The chemical problem at this site on the DUF1566 domain-containing protein from Betaproteobacteria is that a partner must deal with a strand, a neighboring helix and a mix of nonpolar and charged side chains all at once. Here a 66-residue minibinder was varied against it, and each variant was built on and compared with the running best. All structures and outcomes below were computed, and none was measured.

Target sequence: MQQIQLPPLVEGEIYVGVIGDKNGDFHHVILLPGDNDAATWQAQVEWAKSIGGDLPTRVEQAMLWANHRDQFQKRAYWSNTSDDDPDYAGWAWCQTFAYGDQTYDEQYSEFRARAVRRLSI

Starting binder: MKTYIYEGKTYTYEVIFKTDNNFLYAVRDSDGDVIGIVILDFSPSEEEKAEEEARKLTGTLIRILN

Computed backbone of the complex, before any changes:
């Protein structure tokens, strides 16, 4: 594989890193500007889309905690991950940036959000 | 924690999270900063296989960023 140049960033964006899986699928993760006030999960999904991004996955949130926790308030932030278990229909995962722990809660709960964008490699 | 050397620079990779079906390895540069995560679909009983694949994916990830 040739060396790949990092994608160009718009002002206020922060390069987060690379996620890779066993299938050889890699993507860049870029943190978008903006930190949305607490709202329901669906509202935050729509907000993230409206600014050209998506809520982070749980893995992306773990990477954000590891190296970019200073970019978040010490509050819970929604992830893009909802549970497909029928016993937890209407729940989604979030991560607190106080301690970096992940849990899930009912989607009516109001948590903050930041958005990322992804570029396939 | 394992080391990976590329072009004279030292990186590390180590598992940071396990589920019933996945291992997540964080890849760090020499400053200790996480530069990426690789995700491997193995059960907890398959940790040796997961680590071998993690080393391969770590090498690819480091080349992407250099």
């Amino acid at each position: 594989m040739q060396q790949i140049q990092l994608p160009p960033l718009v002002e206020g964006e922060i390069y987060v890193g690379v996620i890779g899986d066993k299938n050889g699928d890699f993507h860049h993760v870029i943190l978008l500007p903006g930190d949305n006030d607490a709202a329901t999960w669906q509202a935050q999904v729509e907000w993230a889309k409206s600014i050209g991004g998506d809520l982070p996955t749980r893995v992306e949130q773990a990477m954000l905690w590891a190296n970019h926790r200073d970019q978040f308030q010490k509050r819970a932030y929604w992830s893009n991950t909802s549970d497909d278990d029928p016993d937890y229909a209407g729940w989604a995962w979030c991560q607190t940036f106080a301690y970096g722990d992940q849990t899930y809660d009912e989607q009516y709960s109001e948590f903050r959000a930041r958005a990322v964008r992804r570029l396939s490699i | 924690m394992k080391t990976y050397i590329y072009e004279g620079k030292t990186y590390t990779y180590e598992v940071i999270f396990k589920t019933d079906n996945n291992f997540l390895y964080a890849v760090r540069d020499s400053d200790g900063d996480v530069i990426g995560i690789v995700i491997l679909d193995f059960s907890p009983s398959e940790e040796e296989k997961a680590e071998e694949e993690a080393r391969k994916l770590t090498g690819t990830l480091i080349r992407i960023l250099n």

In the starting model, the binder's fourth strand paired with the target backbone, and its helix lay against target Y15, V18, D21, F26 and I121. Residues below are the binder's unless marked as the target's.

The first variant combined G36K and T60I. G36, in the fourth strand, grazed target V18 and M63, while T60, in the helix, rested on target F26. The prediction was that the pair may render the binder far less potent than the start. No reliable pose emerged. Lysine may not fit where glycine sat, though T60I could also have contributed.

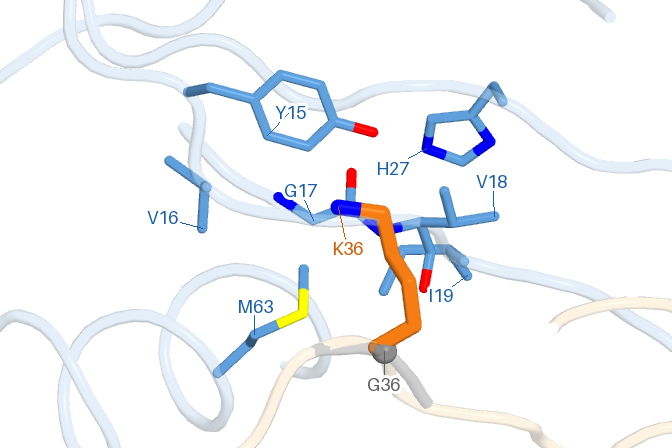
G36K, overlaid on the earlier pose near target V18 and M63, with the old residue gray, the new one orange and target residues blue. These views use one predicted model apiece and draw its polar contacts as dashes; the text follows the consensus of the predictions, so the two can differ.

Next came L24F and L65D. L24, in the third strand, touched target V59, and L65, in the helix, touched target Y15 and V18. Bottom line on the pair: much poorer predicted binding. The binder could not be placed with confidence. A carboxylate would plausibly be costly against those nonpolar surfaces, but its effect was not separated from the added bulk at 24.

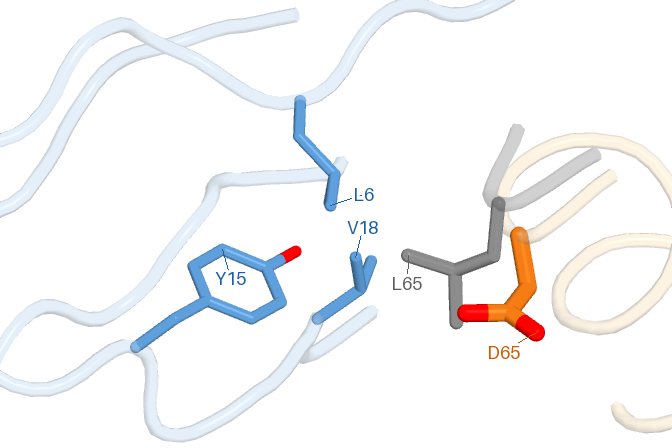
L65D beside target L6, Y15 and V18.

F17Y and L57F changed a second-strand residue with no steady target contact and a helix residue lying against target D21 and F26. Their computed effect on binding was detrimental. With no dependable pose, there were no contacts to explain why.

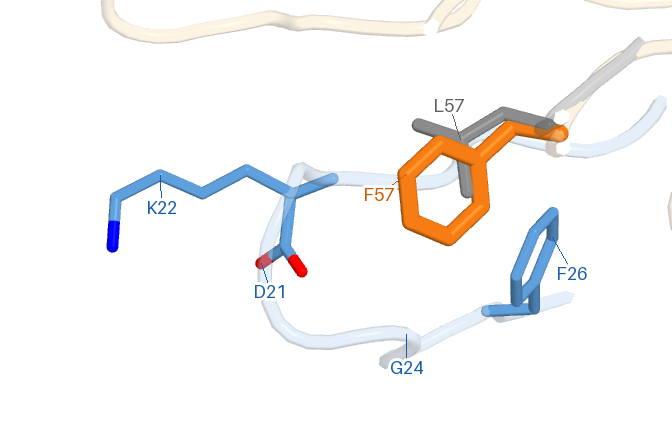
L57F with target D21, K22 and F26.

I35Y was paired with L61K. I35 made a backbone hydrogen bond with target V18, and L61 leaned on the same valine from the helix. This variant's predicted affinity sank far below the running best. Its placement was uncertain. Burying a charge against valine is one possible cause, and the larger ring at 35 is another.

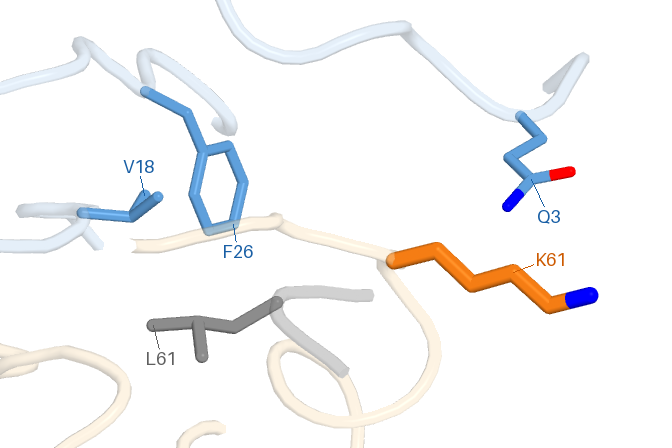
L61K, overlaid on the earlier pose, with target Q3, V18 and F26.

D33M altered a loop residue that only brushed target N67. The model's verdict on D33M: probable large improvement. Methionine settled against target N67, perhaps because a longer, uncharged side chain can cover that surface without the cost of stripping water from a carboxylate. This variant became the running best.

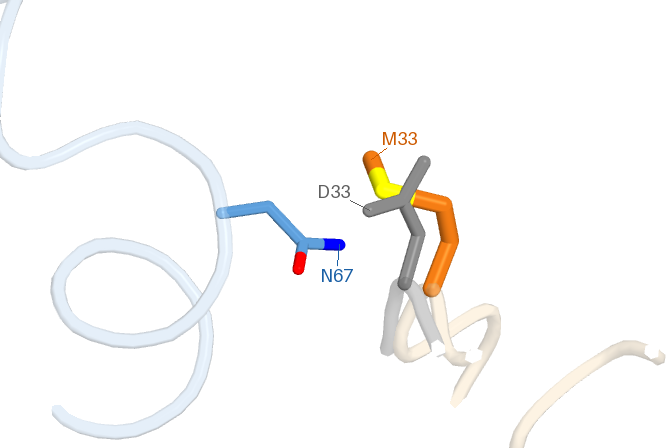
D33M next to target N67.

F17E and I39V followed. F17 now skimmed target R58, while I39 touched target I19 and V59 and made backbone hydrogen bonds with target G20 and K22. In this variant, modelled recognition of the target was better. E17 formed a salt bridge with target R58. V39 kept both hydrogen bonds and target V59 but lost target I19, and I37 gained target A62. The charge pair is an appealing explanation, although neither substitution was tested alone. Both were carried forward.

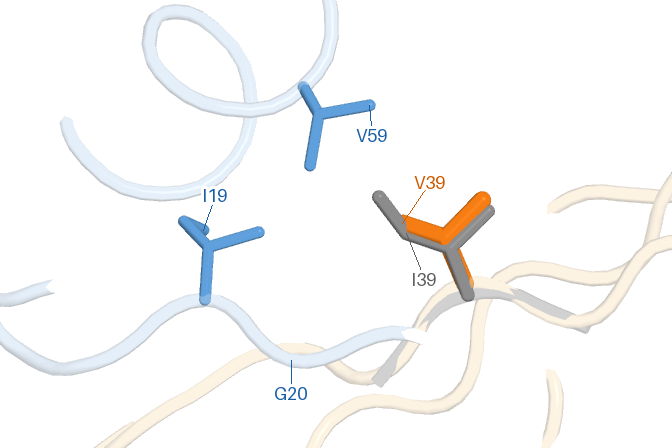
I39V with target I19, G20 and V59.

I37V came with L61W. I37 hydrogen-bonded to the backbone of target V18 and G20 and set its side chain against target V59, A62 and M63, while L61 touched target V18. By the prediction, these substitutions may leave the binder far less potent than the running best. No trustworthy pose resulted. Valine might underfill the space at 37, or tryptophan might crowd the one at 61.

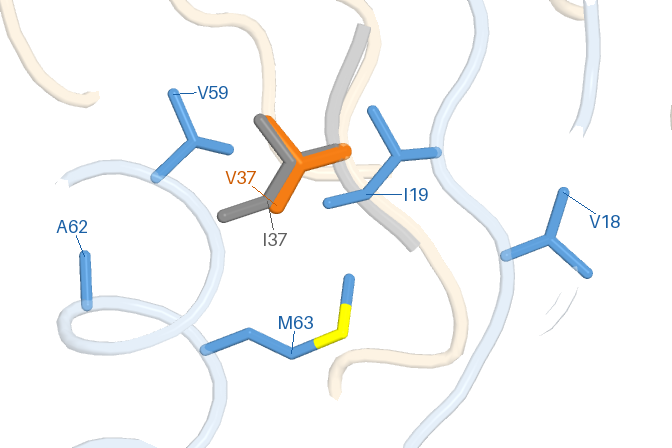
I37V among target V18, V59, A62 and M63.

M33I and L61E replaced residues resting on target N67 and V18, respectively. Bottom line: poorer predicted binding. The pose shifted, leaving I33 only faintly touching target N67 and E61 just reaching target Q3. The E17 salt bridge and one V39 backbone hydrogen bond disappeared, despite new contacts such as K56 with target F26. A glutamate avoiding the nonpolar valine could explain the shift, though M33I may share the blame.

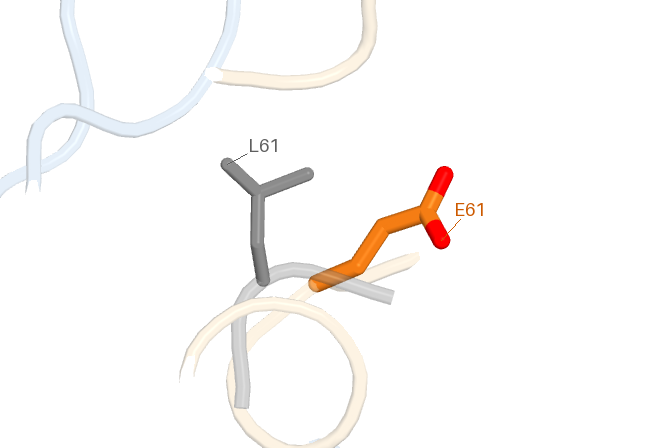
L61E, with the old binder laid onto the new pose and no target residue near enough to draw.

G36Y and I37T changed neighbors in the pairing strand, one close to target V18 and M63, the other against target V59, A62 and M63. The variant's expected affinity fell far below the running best. The model found no convincing arrangement. Tyrosine may have obstructed strand pairing, and threonine would bring a hydroxyl to a nonpolar patch.

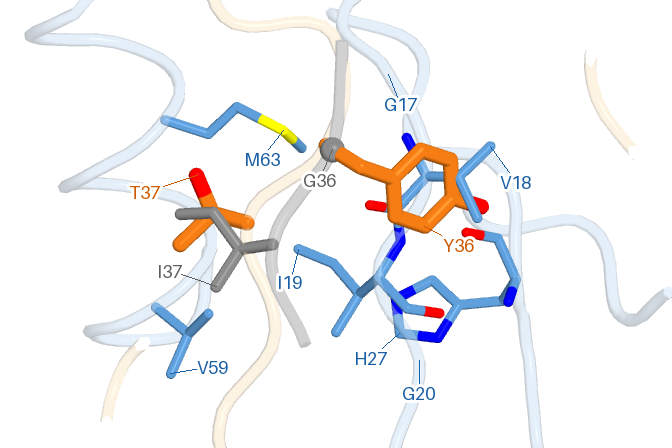
G36Y and I37T, overlaid on the earlier pose, with target V18, G20, V59 and M63.

L57V shortened a helix side chain that touched target D21, K22 and F26. L57V on the target: probable wash in the model. Valine kept all three contacts, which suggests that leucine's extra reach was unnecessary. Nearby, target K22 gained a contact with L40 while losing one with D41 and its hydrogen bond with V39. The running best kept L57.

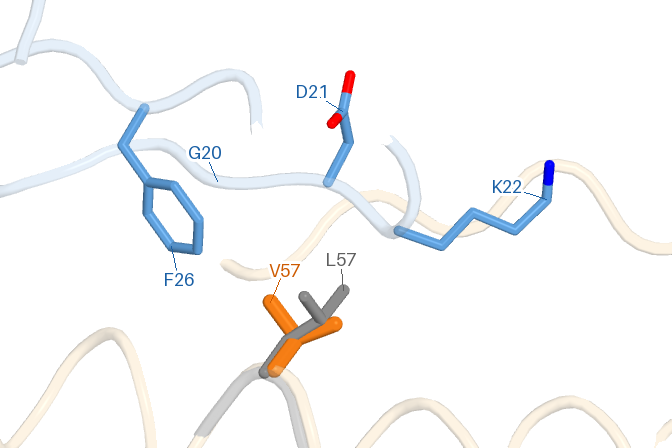
L57V with target D21, K22 and F26.

E17W and V38N replaced the salt-bridge partner of target R58 and a strand residue sitting on target G20. Predicted recognition of the target was intact. W17 lay against target R58, A62 and Q102, while N38 only grazed target G20 and F26. The broad indole may have made up for the lost charge pair, or the two substitutions may have offset each other. Neither was kept.

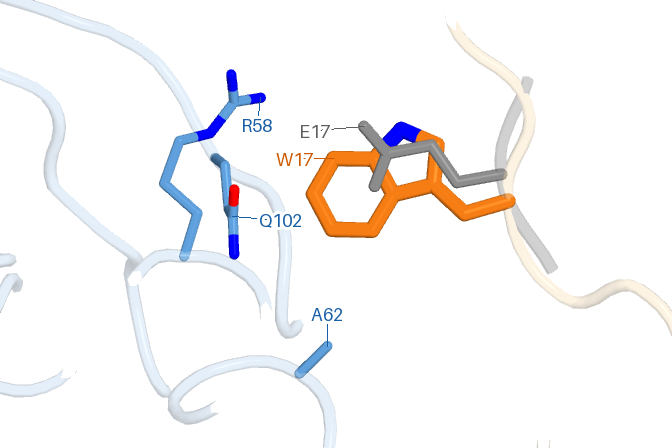
E17W with target R58, A62 and Q102.

E17F and L65N changed that same glutamate and the leucine covering target Y15 and V18. Their effect on binding was predicted to be detrimental. F17 made only glancing contact with target R58 and Q102, as did N65 with target V18. A new backbone hydrogen bond from N66 to target Q3 apparently did not repay the loss of both a salt bridge and nonpolar packing.

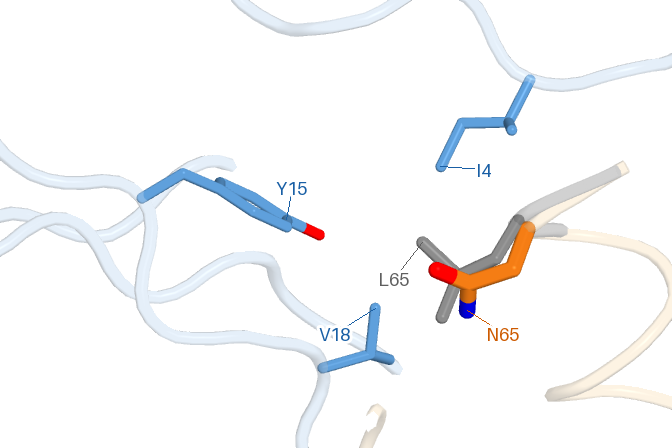
L65N near target I4, Y15 and V18.

V39Y enlarged a residue that touched target V59 and paired with the backbone of target G20 and K22. The variant's computed affinity stayed about level with the running best. Tyrosine kept those interactions and added packing with target I19, G20 and D21, but V34 lost target M63 and L57 lost target D21. Gains and losses may have cancelled, and V39 stayed.

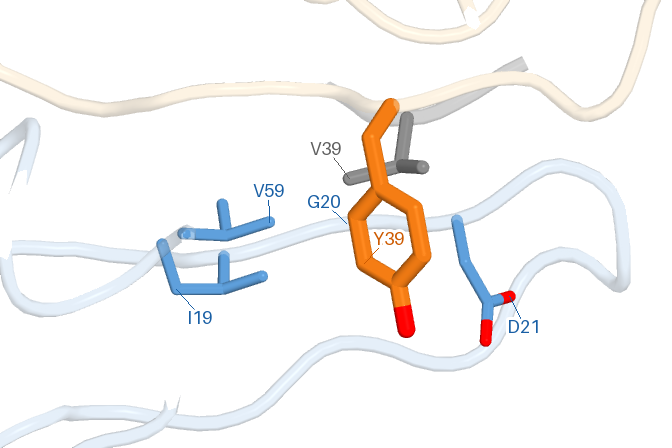
V39Y with target I19, G20, D21 and V59.

V34Q altered a loop residue that nestled against target M63 and A66 and made a backbone hydrogen bond to target N67. The prediction for V34Q: probable impairment. Glutamine kept target A66 and the hydrogen bond but lost target M63, while I37 lost target A62 and L65 lost target Y15. A compact nonpolar side chain seems to seat this loop better on the target helix.

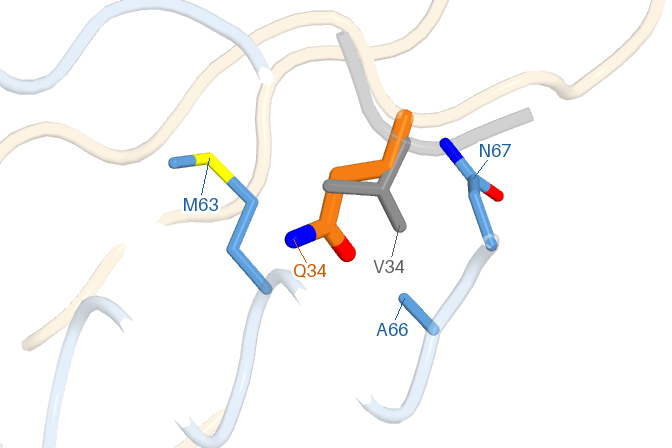
V34Q beside target M63, A66 and N67.

V38D replaced the valine lying over target G20. Modelled recognition of the target was far poorer. Aspartate hardly reached that glycine, and V39 picked up target D21. These small contact changes do not explain so large a drop. Since asparagine was tolerated here, albeit alongside E17W, the cost may lie in partly burying a charge.

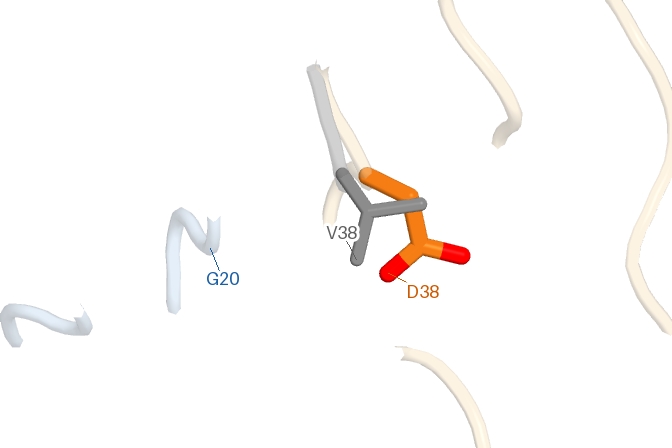
V38D next to target G20.

M33D and I37Y changed the methionine on target N67 and the isoleucine on target V59, A62 and M63. The model suggested that they may make the binder far less potent than the running best. It offered no reliable pose. Aspartate at 33 had already ranked far below methionine, so the share owed to tyrosine was unclear.

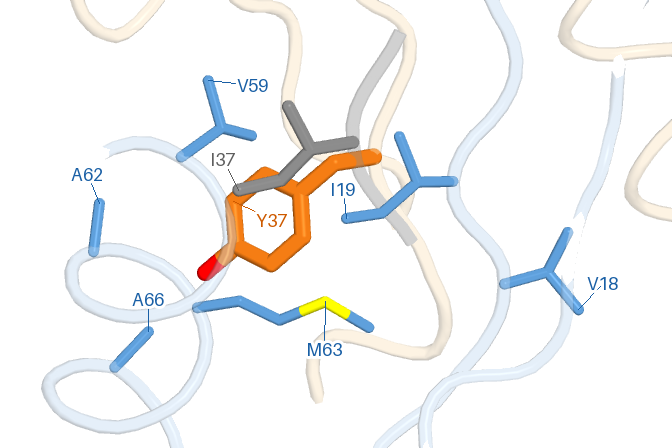
I37Y among target V59, A62, M63 and A66.

N22E and F42L involved a third-strand residue with no steady target contact and a loop residue touching target K22. Bottom line: improved predicted binding. E22 formed salt bridges with target K22 and R58, whereas L42 made no lasting contact. V39 gained target D21 but lost its hydrogen bond with target K22, and L57 lost target D21. Pairing an acid with two basic groups plausibly outweighed the losses, though N22E was not tested alone. Both substitutions joined the running best.

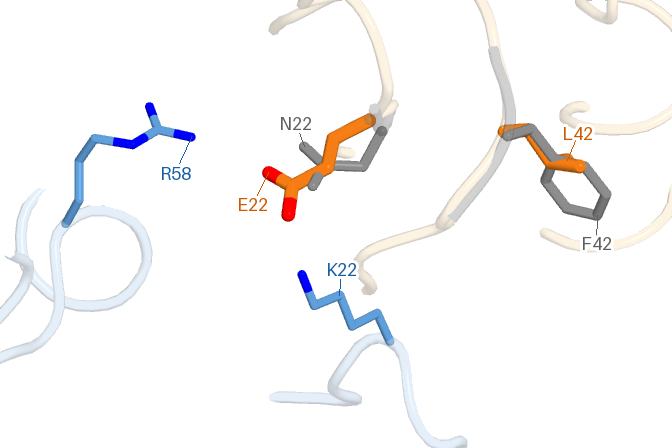
N22E and F42L with target K22 and R58.

I37F and L65N replaced the residue on target V59, A62 and M63 and the one on target Y15 and V18. Their modelled effect on binding was detrimental. F37 kept its backbone hydrogen bonds, but both it and L24 lost target V59, and N65 merely brushed target V18. Target K22 lost its salt bridge with E22 while gaining contacts with V39 and L40. Poorer nonpolar packing at either substituted position could account for the result.

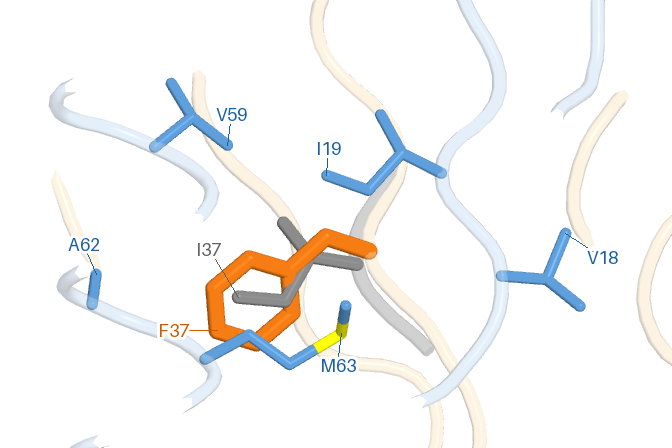
I37F with target V18, V59, A62 and M63.

I37W and V39Y changed that isoleucine and the valine touching target D21 and V59. Predicted affinity dropped far below the running best. W37 touched target M63 and A66, leaving target V59 and A62, while Y39 made the same contacts as before. I35 lost its backbone hydrogen bond with target V18, V34 lost target M63, and E22 lost its bridge to target K22. V39Y alone had been neutral in an earlier background, so the likelier cause was tryptophan disturbing the strand pairing.

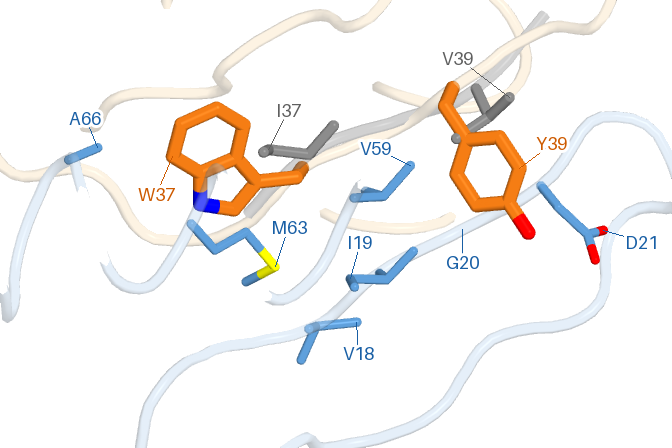
I37W and V39Y with target V18, G20, V59, M63 and A66.

The overall best carried F17E, N22E, D33M, I39V and F42L. It had a confidently modelled interface and was predicted to bind far better than the start.

Final binder: MKTYIYEGKTYTYEVIEKTDNEFLYAVRDSDGMVIGIVVLDLSPSEEEKAEEEARKLTGTLIRILN

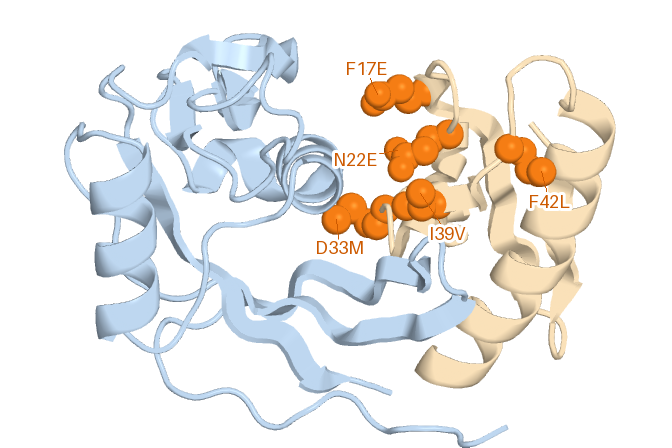
The final complex, with the target pale blue, the binder pale orange and side chains that differ from the start as orange spheres.

For this target, the predictions favored a binder strand whose positions 35, 37 and 39 pair with the backbone of target V18 and G20, surrounded by nonpolar packing. That meant isoleucine at 37 against target V59, A62 and M63, with L24, V34 and M33 along the same target helix. On the binder helix, L57, T60, L61, I64 and L65 covered target Y15, V18 and F26. Glutamates at 17 and 22 suited target R58 and K22. There was some latitude, as 39 accepted valine or tyrosine, 57 accepted leucine or valine, and tryptophan at 17 held level alongside V38N.

The clearest things to avoid, judging from single substitutions, were aspartate at 33 or 38 and glutamine at 34. The predictions also disfavored large residues in place of G36, every tested replacement of I37, charge or tryptophan at 61, and polar residues at 65, although all of those came from paired substitutions and are less certain individually.